A loop cysteine sat in the middle of this binding site, presenting both a nonpolar surface to lean on and a backbone open to hydrogen bonding. It belonged to the target, a 4Fe-4S binding protein from Eubacteriales, of which the sequence below may be a single domain.

Target sequence: MEKKKKKNPLFDYKVCIACGVCYQACPTSCIQLSKTDLDRYKKAYPKVEKNEACISCGICSKVCPIDAIAMIEE

Starting design, an 88-residue minibinder: SMKVDALKDTFKIMAKNMGKNNEGVKQKDVKKAFNDFVDGVKDADGDEKKIDKPAKKLAKALVKIMDDLEAEKLKKGFMKYALKIMNS

Folding the sequences together gives this model.
Amino acid sequence: MEKKKKKNPLFDYKVCIACGVCYQACPTSCIQLSKTDLDRYKKAYPKVEKNEACISCGICSKVCPIDAIAMIEE
Amino acid sequence: SMKVDALKDTFKIMAKNMGKNNEGVKQKDVKKAFNDFVDGVKDADGDEKKIDKPAKKLAKALVKIMDDLEAEKLKKGFMKYALKIMNS
């Protein structure tokens, strides 16, 4: 029984500028843009909503212009 | 050049998204900050040392627009990204 290592994107929200490039580039659309519950913060930060749809391709990390996304083993 | 145009096109898309998806963020302010950075990258003509100041200025502008960001990490990220594109 061979278990394939899954890598999930880890987002650094202190660097993320909420540009949405990773959301647009995700081939399985597993990333959604979420807003905080506090209106004055109003940032549409990316997060993985459907983890089972993530294929560990790393495209979100590669397209991020400021390296705010790392692919981390589970 | 084509590489400068590619950088500019990517930043145009980013500014549009940031203004569209983030309340309190004006696309025109982000676009101006990005365009000023592209001009600095163009003037640096591949010299990494000359990108530091434009990247620092962009980071400070984005912190002002977006709040709660780490300016030094933004600066380093945009320097690396610009060099990646210009050297591709």

The binder's first helix met that cysteine, Cys19, while its fourth helix ran past the target's Val15, Pro65 and Ile66, and its loops reached several target lysines. Each trial applied a pair of swaps to the running best, initially the starting design. Nothing was measured in a laboratory: all structures and effects on binding were computed predictions.

## Trial 1: N17L and L74M

Together, N17L and L74M were predicted to be harmful. Asn17, in the binder's first helix, had hydrogen-bonded to the target's Gln24 and Cys19 backbone, while Leu74, in the fourth, had rested on target Val15. The variant could not be placed reliably. A leucine side chain cannot form hydrogen bonds, a plausible cost, though M74's altered shape may also have mattered.

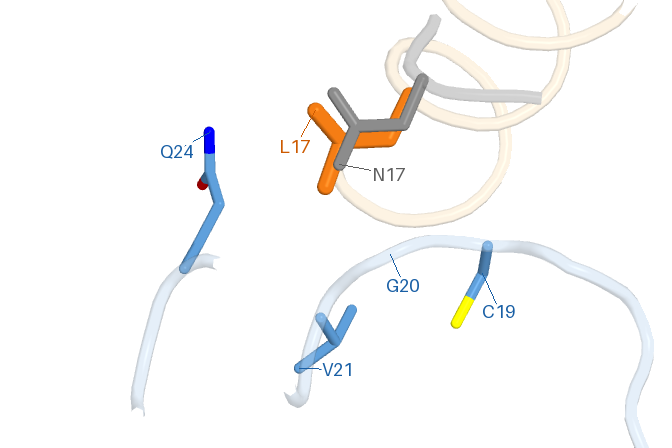
N17L is shown near target Cys19, Val21 and Gln24, with the old side chain gray, the new one orange and target residues blue. Only one of the repeated predictions is pictured each time, with dashes for its possible hydrogen bonds; some don't hold up in repeat predictions, and the text doesn't count them.

## Trial 2: M18V and Y81T

The swaps M18V and Y81T were predicted to be very harmful. The binder's Met18 had covered target Ile17 and Cys19, and its Tyr81 had lain against target Pro65. No dependable complex emerged. Both replacements are shorter and branch near the backbone, so they may have lost reach while also suiting their helices less well.

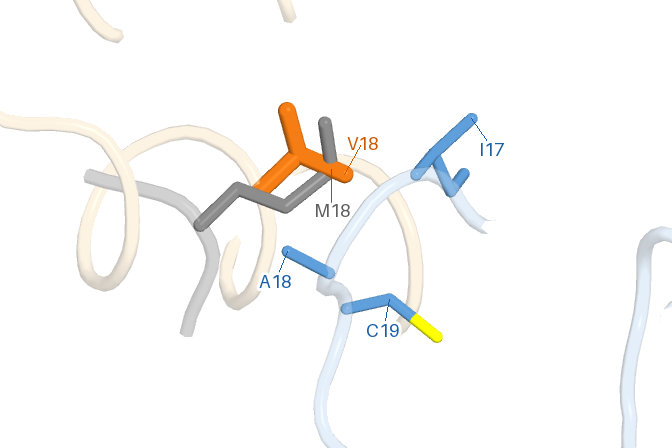
M18V is shown with target Ile17, Ala18 and Cys19.

## Trial 3: D67P and Y81F

Combining D67P with Y81F was predicted to be strongly harmful. The binder's loop residue Asp67 had only grazed target Lys43, and phenylalanine retained the ring that Tyr81 had set against target Pro65. With the new arrangement uncertain, contacts offered no explanation. Proline could have distorted the loop, or the tyrosine hydroxyl could have mattered.

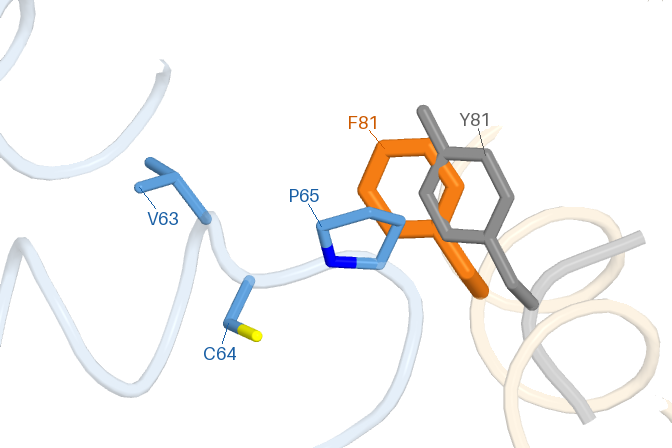
Y81F appears beside target Val63, Cys64 and Pro65.

## Trial 4: M14I and E70D

For M14I with E70D, the predicted effect was harmful. Binder Met14 had spanned target Cys19, Val21 and Pro65, while binder Glu70 had leaned on target Lys14 and bonded to it backbone to backbone. The variant's position was unresolved. Branched isoleucine perhaps fitted less easily than flexible methionine, but the shortened loop acid could not be excluded.

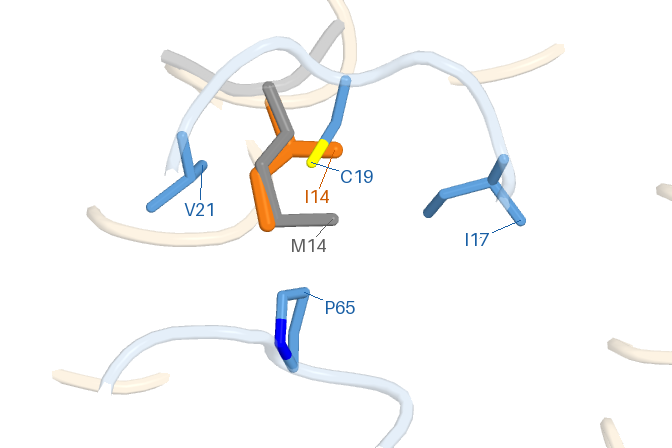
M14I is drawn among target Ile17, Cys19, Val21 and Pro65.

## Trial 5: M18R and K80A

M18R and K80A were predicted to be severely harmful as a pair. The first put a charge where methionine had covered target Ile17 and Cys19. The second removed the fourth helix's salt bridge to target Asp67. Either could have been costly, although there was no trustworthy structure to check.

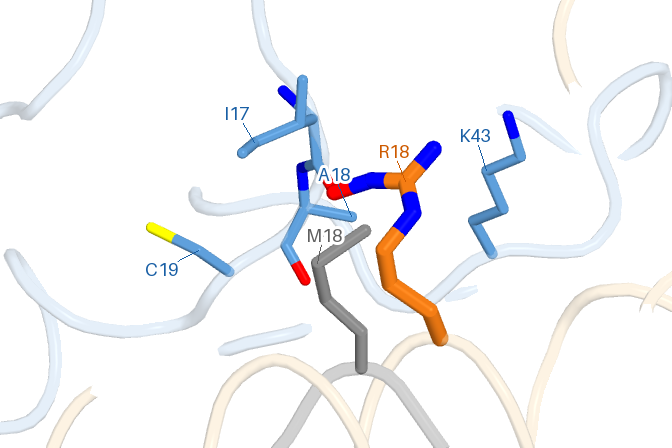
M18R is shown with target Ile17, Cys19 and Lys43.

## Trial 6: V4I and I13T

Two first-helix swaps, V4I and I13T, were predicted to be very harmful. Binder Val4 had made no lasting target contact, and binder Ile13 had merely brushed target Gln24. The variant found no convincing placement, and the old contacts did not explain why. An effect on the binder's own fold was one possibility.

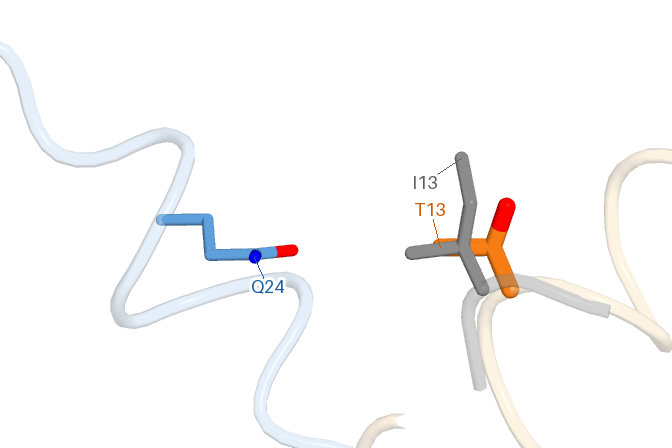
I13T appears next to target Gln24.

## Trial 7: I65Y and M66Y

The neighbouring swaps I65Y and M66Y were predicted to be helpful. At the end of the binder's third helix, Tyr65 made a backbone hydrogen bond to target Lys43, where isoleucine had lacked steady contact. Tyr66, in the following loop, kept methionine's contact with Lys43 while also pressing on target Ile17 and bonding to its backbone. Tyrosine may have suited this spot by combining a broad ring with a polar tip.

Elsewhere, binder Leu69 reached target Val15, and binder Leu74 reached target Ile17. Both swaps entered the running best, their separate contributions unknown.

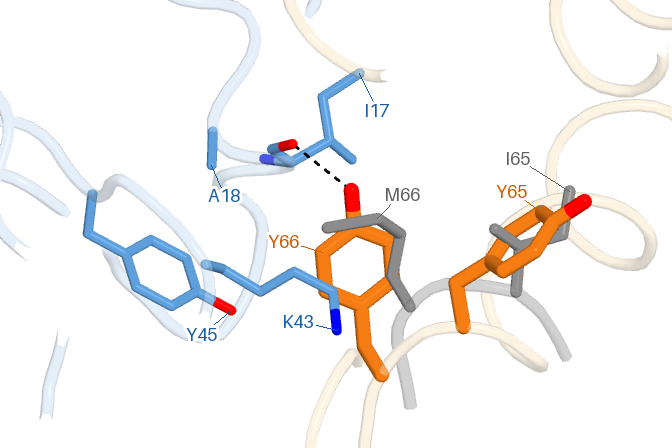
M66Y and I65Y are shown with target Ile17, Ala18, Lys43 and Tyr45.

## Trial 8: I13E and L62M

On the new running best, I13E plus L62M was predicted to be highly harmful. The binder's Ile13 and Leu62 had only skimmed target Gln24 and Ile17, respectively, and the variant had no reliable orientation. Such faint contacts did not account for the result, though both residues might have helped hold the binder's helices together.

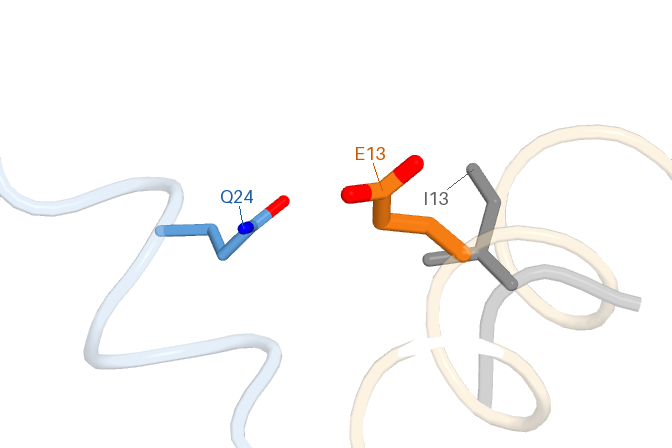
I13E is drawn beside target Gln24.

## Trial 9: M14A and E23D

Shortening two side chains through M14A and E23D was predicted to be very helpful. Binder Ala14 still touched target Cys19 but gave up methionine's contact with target Pro65. The binder's Thr10 and Phe11 now met that proline, and Thr10 also met target Val21, suggesting that less bulk let the helix settle closer.

In the binder's loop, Asp23 kept the backbone pairing with target Lys42. It exchanged glutamate's packing there and a backbone bond to target Lys43 for a salt bridge to target Lys35 and contact with target Tyr41. Binder Leu74 left target Ile17. Either swap could have driven the gain, and both were carried forward.

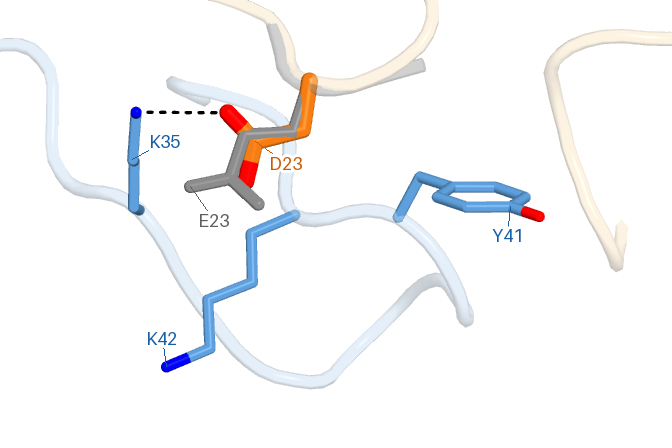
E23D is shown with target Lys35, Tyr41 and Lys42.

## Trial 10: Y66E and L69M

Y66E with L69M was predicted to be harmful. Binder Glu66 formed a salt bridge with target Lys43 but lost tyrosine's hold on target Ile17, while Met69 touched target Lys14 and Val15 as leucine had. The binder's Lys64 gained a backbone bond to target Tyr41, yet its Asp23 lost contacts with target Tyr41 and Lys42. The new charge pair apparently did not repay the losses.

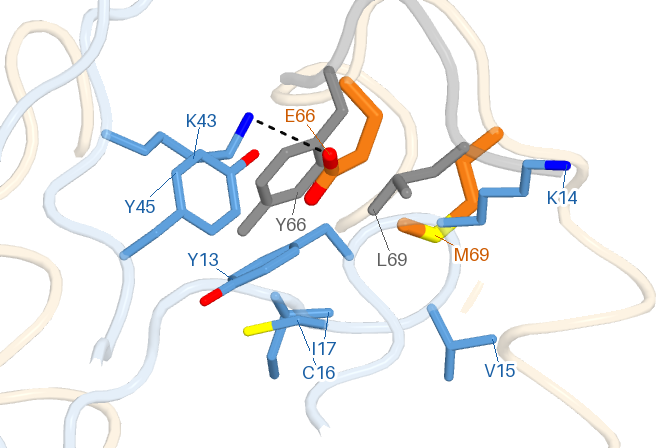
Y66E and L69M appear with target Lys14, Val15, Ile17 and Lys43.

## Trial 11: N17G and M18Q

The prediction for N17G and M18Q was a strongly harmful effect. Glycine removed the side chain that had bonded to target Cys19 and Gln24, and glutamine brought a polar amide to the nonpolar patch at target Ile17 and Cys19. No credible complex resulted. Glycine's flexibility may also have loosened the first helix.

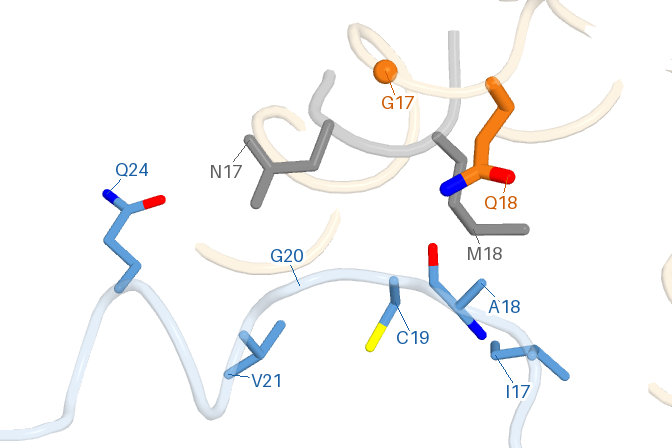
M18Q and N17G are laid onto the earlier design's pose beside target Ile17, Cys19 and Gln24.

## Trial 12: T10Y and Y81F

Pairing T10Y with Y81F was predicted to be harmful. Binder Tyr10 touched target Val63 instead of Val21 and Pro65. Binder Phe81 stayed on target Cys64 and Pro65 and added Val63. The lost contacts suggested that a large ring fitted poorly at position 10, but Y81F was never tried alone and remained a possible cause.

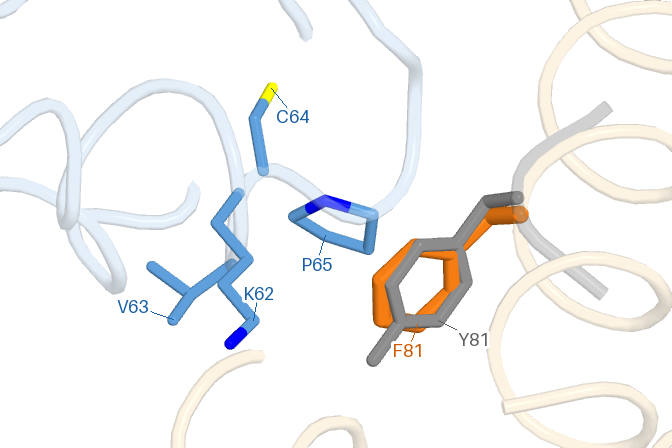
Y81F is shown with target Lys62, Val63, Cys64 and Pro65.

## Trial 13: T10L and D23Y

T10L and D23Y were jointly predicted to be harmful. Binder Leu10 retained threonine's contacts and added target Val63. Binder Tyr23 preserved the backbone pairing with target Lys42 but lost the salt bridge to Lys35 and the contact with Tyr41. Removing the charge seemed the likelier cost, though a larger residue at position 10 could have contributed.

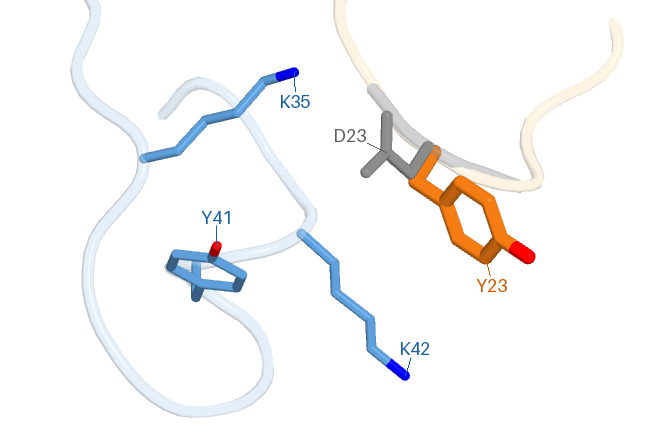
D23Y is drawn near target Lys35, Tyr41 and Lys42.

## Trial 14: D23E and Y66M

Restoring two starting residues with D23E and Y66M was predicted to be harmful. Binder Glu23 lay against target Lys42 without bridging to Lys35, suggesting that the acid's length mattered as well as its charge. Binder Met66 touched target Ile17, Lys43 and Tyr45 but lacked tyrosine's hydrogen bond. The binder's neighbouring Asp67 also let go of target Asp39.

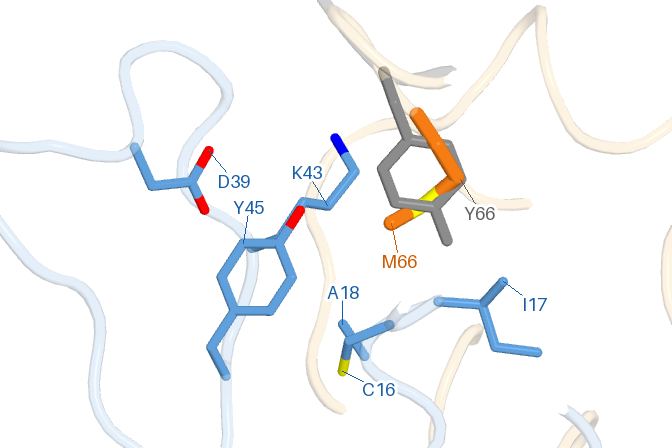
Y66M appears among target Ile17, Asp39, Lys43 and Tyr45.

## Trial 15: A14V and K80E

A14V alongside K80E was predicted to be very harmful. Valine added bulk where alanine had sat against target Cys19. Glutamate replaced the lysine that had paired with target Asp67, probably turning attraction into repulsion. The variant's placement was too doubtful to show which mattered more.

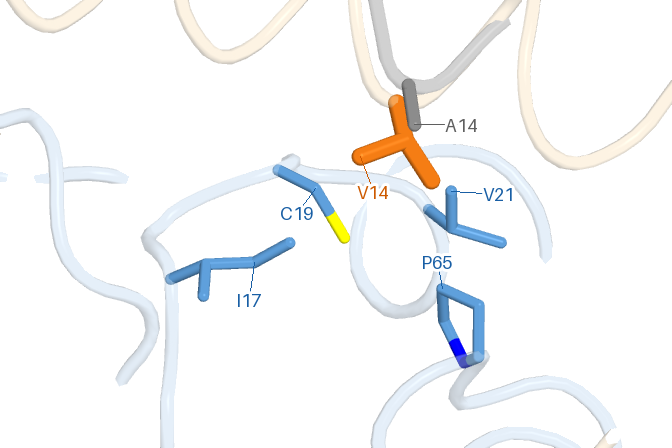
A14V is laid onto the earlier design's pose near target Cys19, Val21 and Pro65.

## Trial 16: A14L and N17H

With A14L and N17H, the change was predicted to be severely harmful. Binder Leu14 reached target Cys19, Val21 and Pro65, but the binder's Thr10 and Phe11 lost their contacts on that patch, as though the larger side chain propped the helix away. Binder His17 kept a hydrogen bond to target Gln24 while losing the one to the Cys19 backbone, another plausible cost.

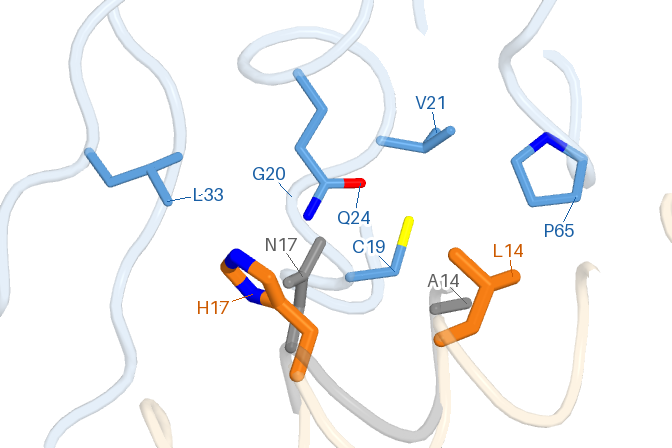
N17H and A14L are shown with target Cys19, Val21, Gln24 and Pro65.

## Trial 17: Y66N and L69E

Y66N with L69E was predicted to be harmless, leaving the design about level. Binder Asn66 hydrogen-bonded to the target's Cys16 backbone and Lys43, perhaps compensating for tyrosine's lost contacts. Binder Glu69 gave up leucine's contacts with target Lys14 and Val15, and the backbone pairing of binder Asp23 shifted from target Lys42 to Tyr41. Neither swap was carried forward.

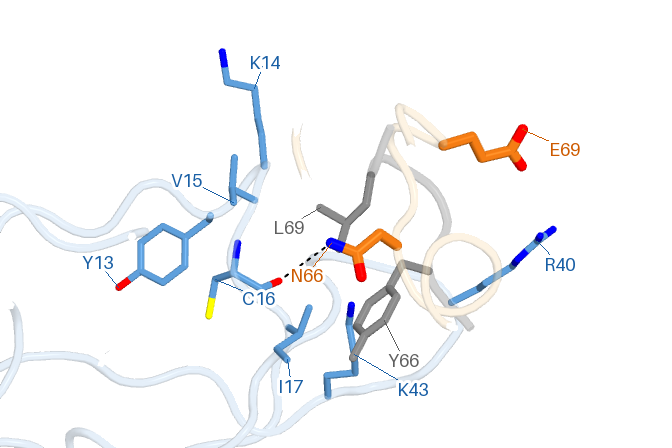
Y66N and L69E appear with target Lys14, Val15, Cys16, Ile17 and Lys43.

## The resulting design

The overall best came from trial 9 and carried M14A, E23D, I65Y and M66Y. It was predicted to be far better than the start, with a confidently modelled interface.

Final sequence: SMKVDALKDTFKIAAKNMGKNNDGVKQKDVKKAFNDFVDGVKDADGDEKKIDKPAKKLAKALVKYYDDLEAEKLKKGFMKYALKIMNS

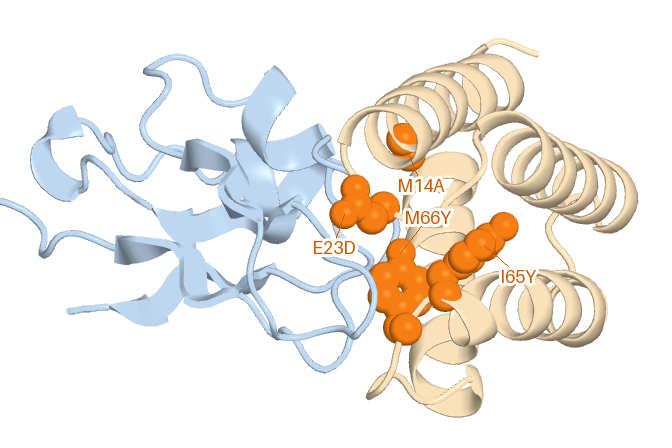
The whole final complex is shown with the target pale blue, the binder pale orange and side chains that differ from the start as orange spheres.

## What this target wanted

Because swaps always came in pairs, each preference was an inference. Around target Cys19, the predictions favored a small residue at binder position 14, leaving Thr10 and Phe11 room to meet target Pro65. They also favored the binder's hydrogen-bonding Asn17 and long, nonpolar Met18.

In the binder's loops, they favored a short acid at position 23 facing target Lys35, and a side chain at 66 able to bond to the backbone around target Cys16 and Ile17, as tyrosine and asparagine did. On the fourth helix, they favored keeping positive Lys80 opposite target Asp67 and aromatic Tyr81 on target Pro65. The binder's Asn22, Phe78 and Lys84 also formed part of the interface but were never varied.

The changes to avoid, by these predictions, were added bulk at binder positions 10 and 14, replacement of Asn17, short or polar residues at 18, and loss of the charge pairs at 23 and 80. Even positions with little target contact, such as binder Ile13, called for caution.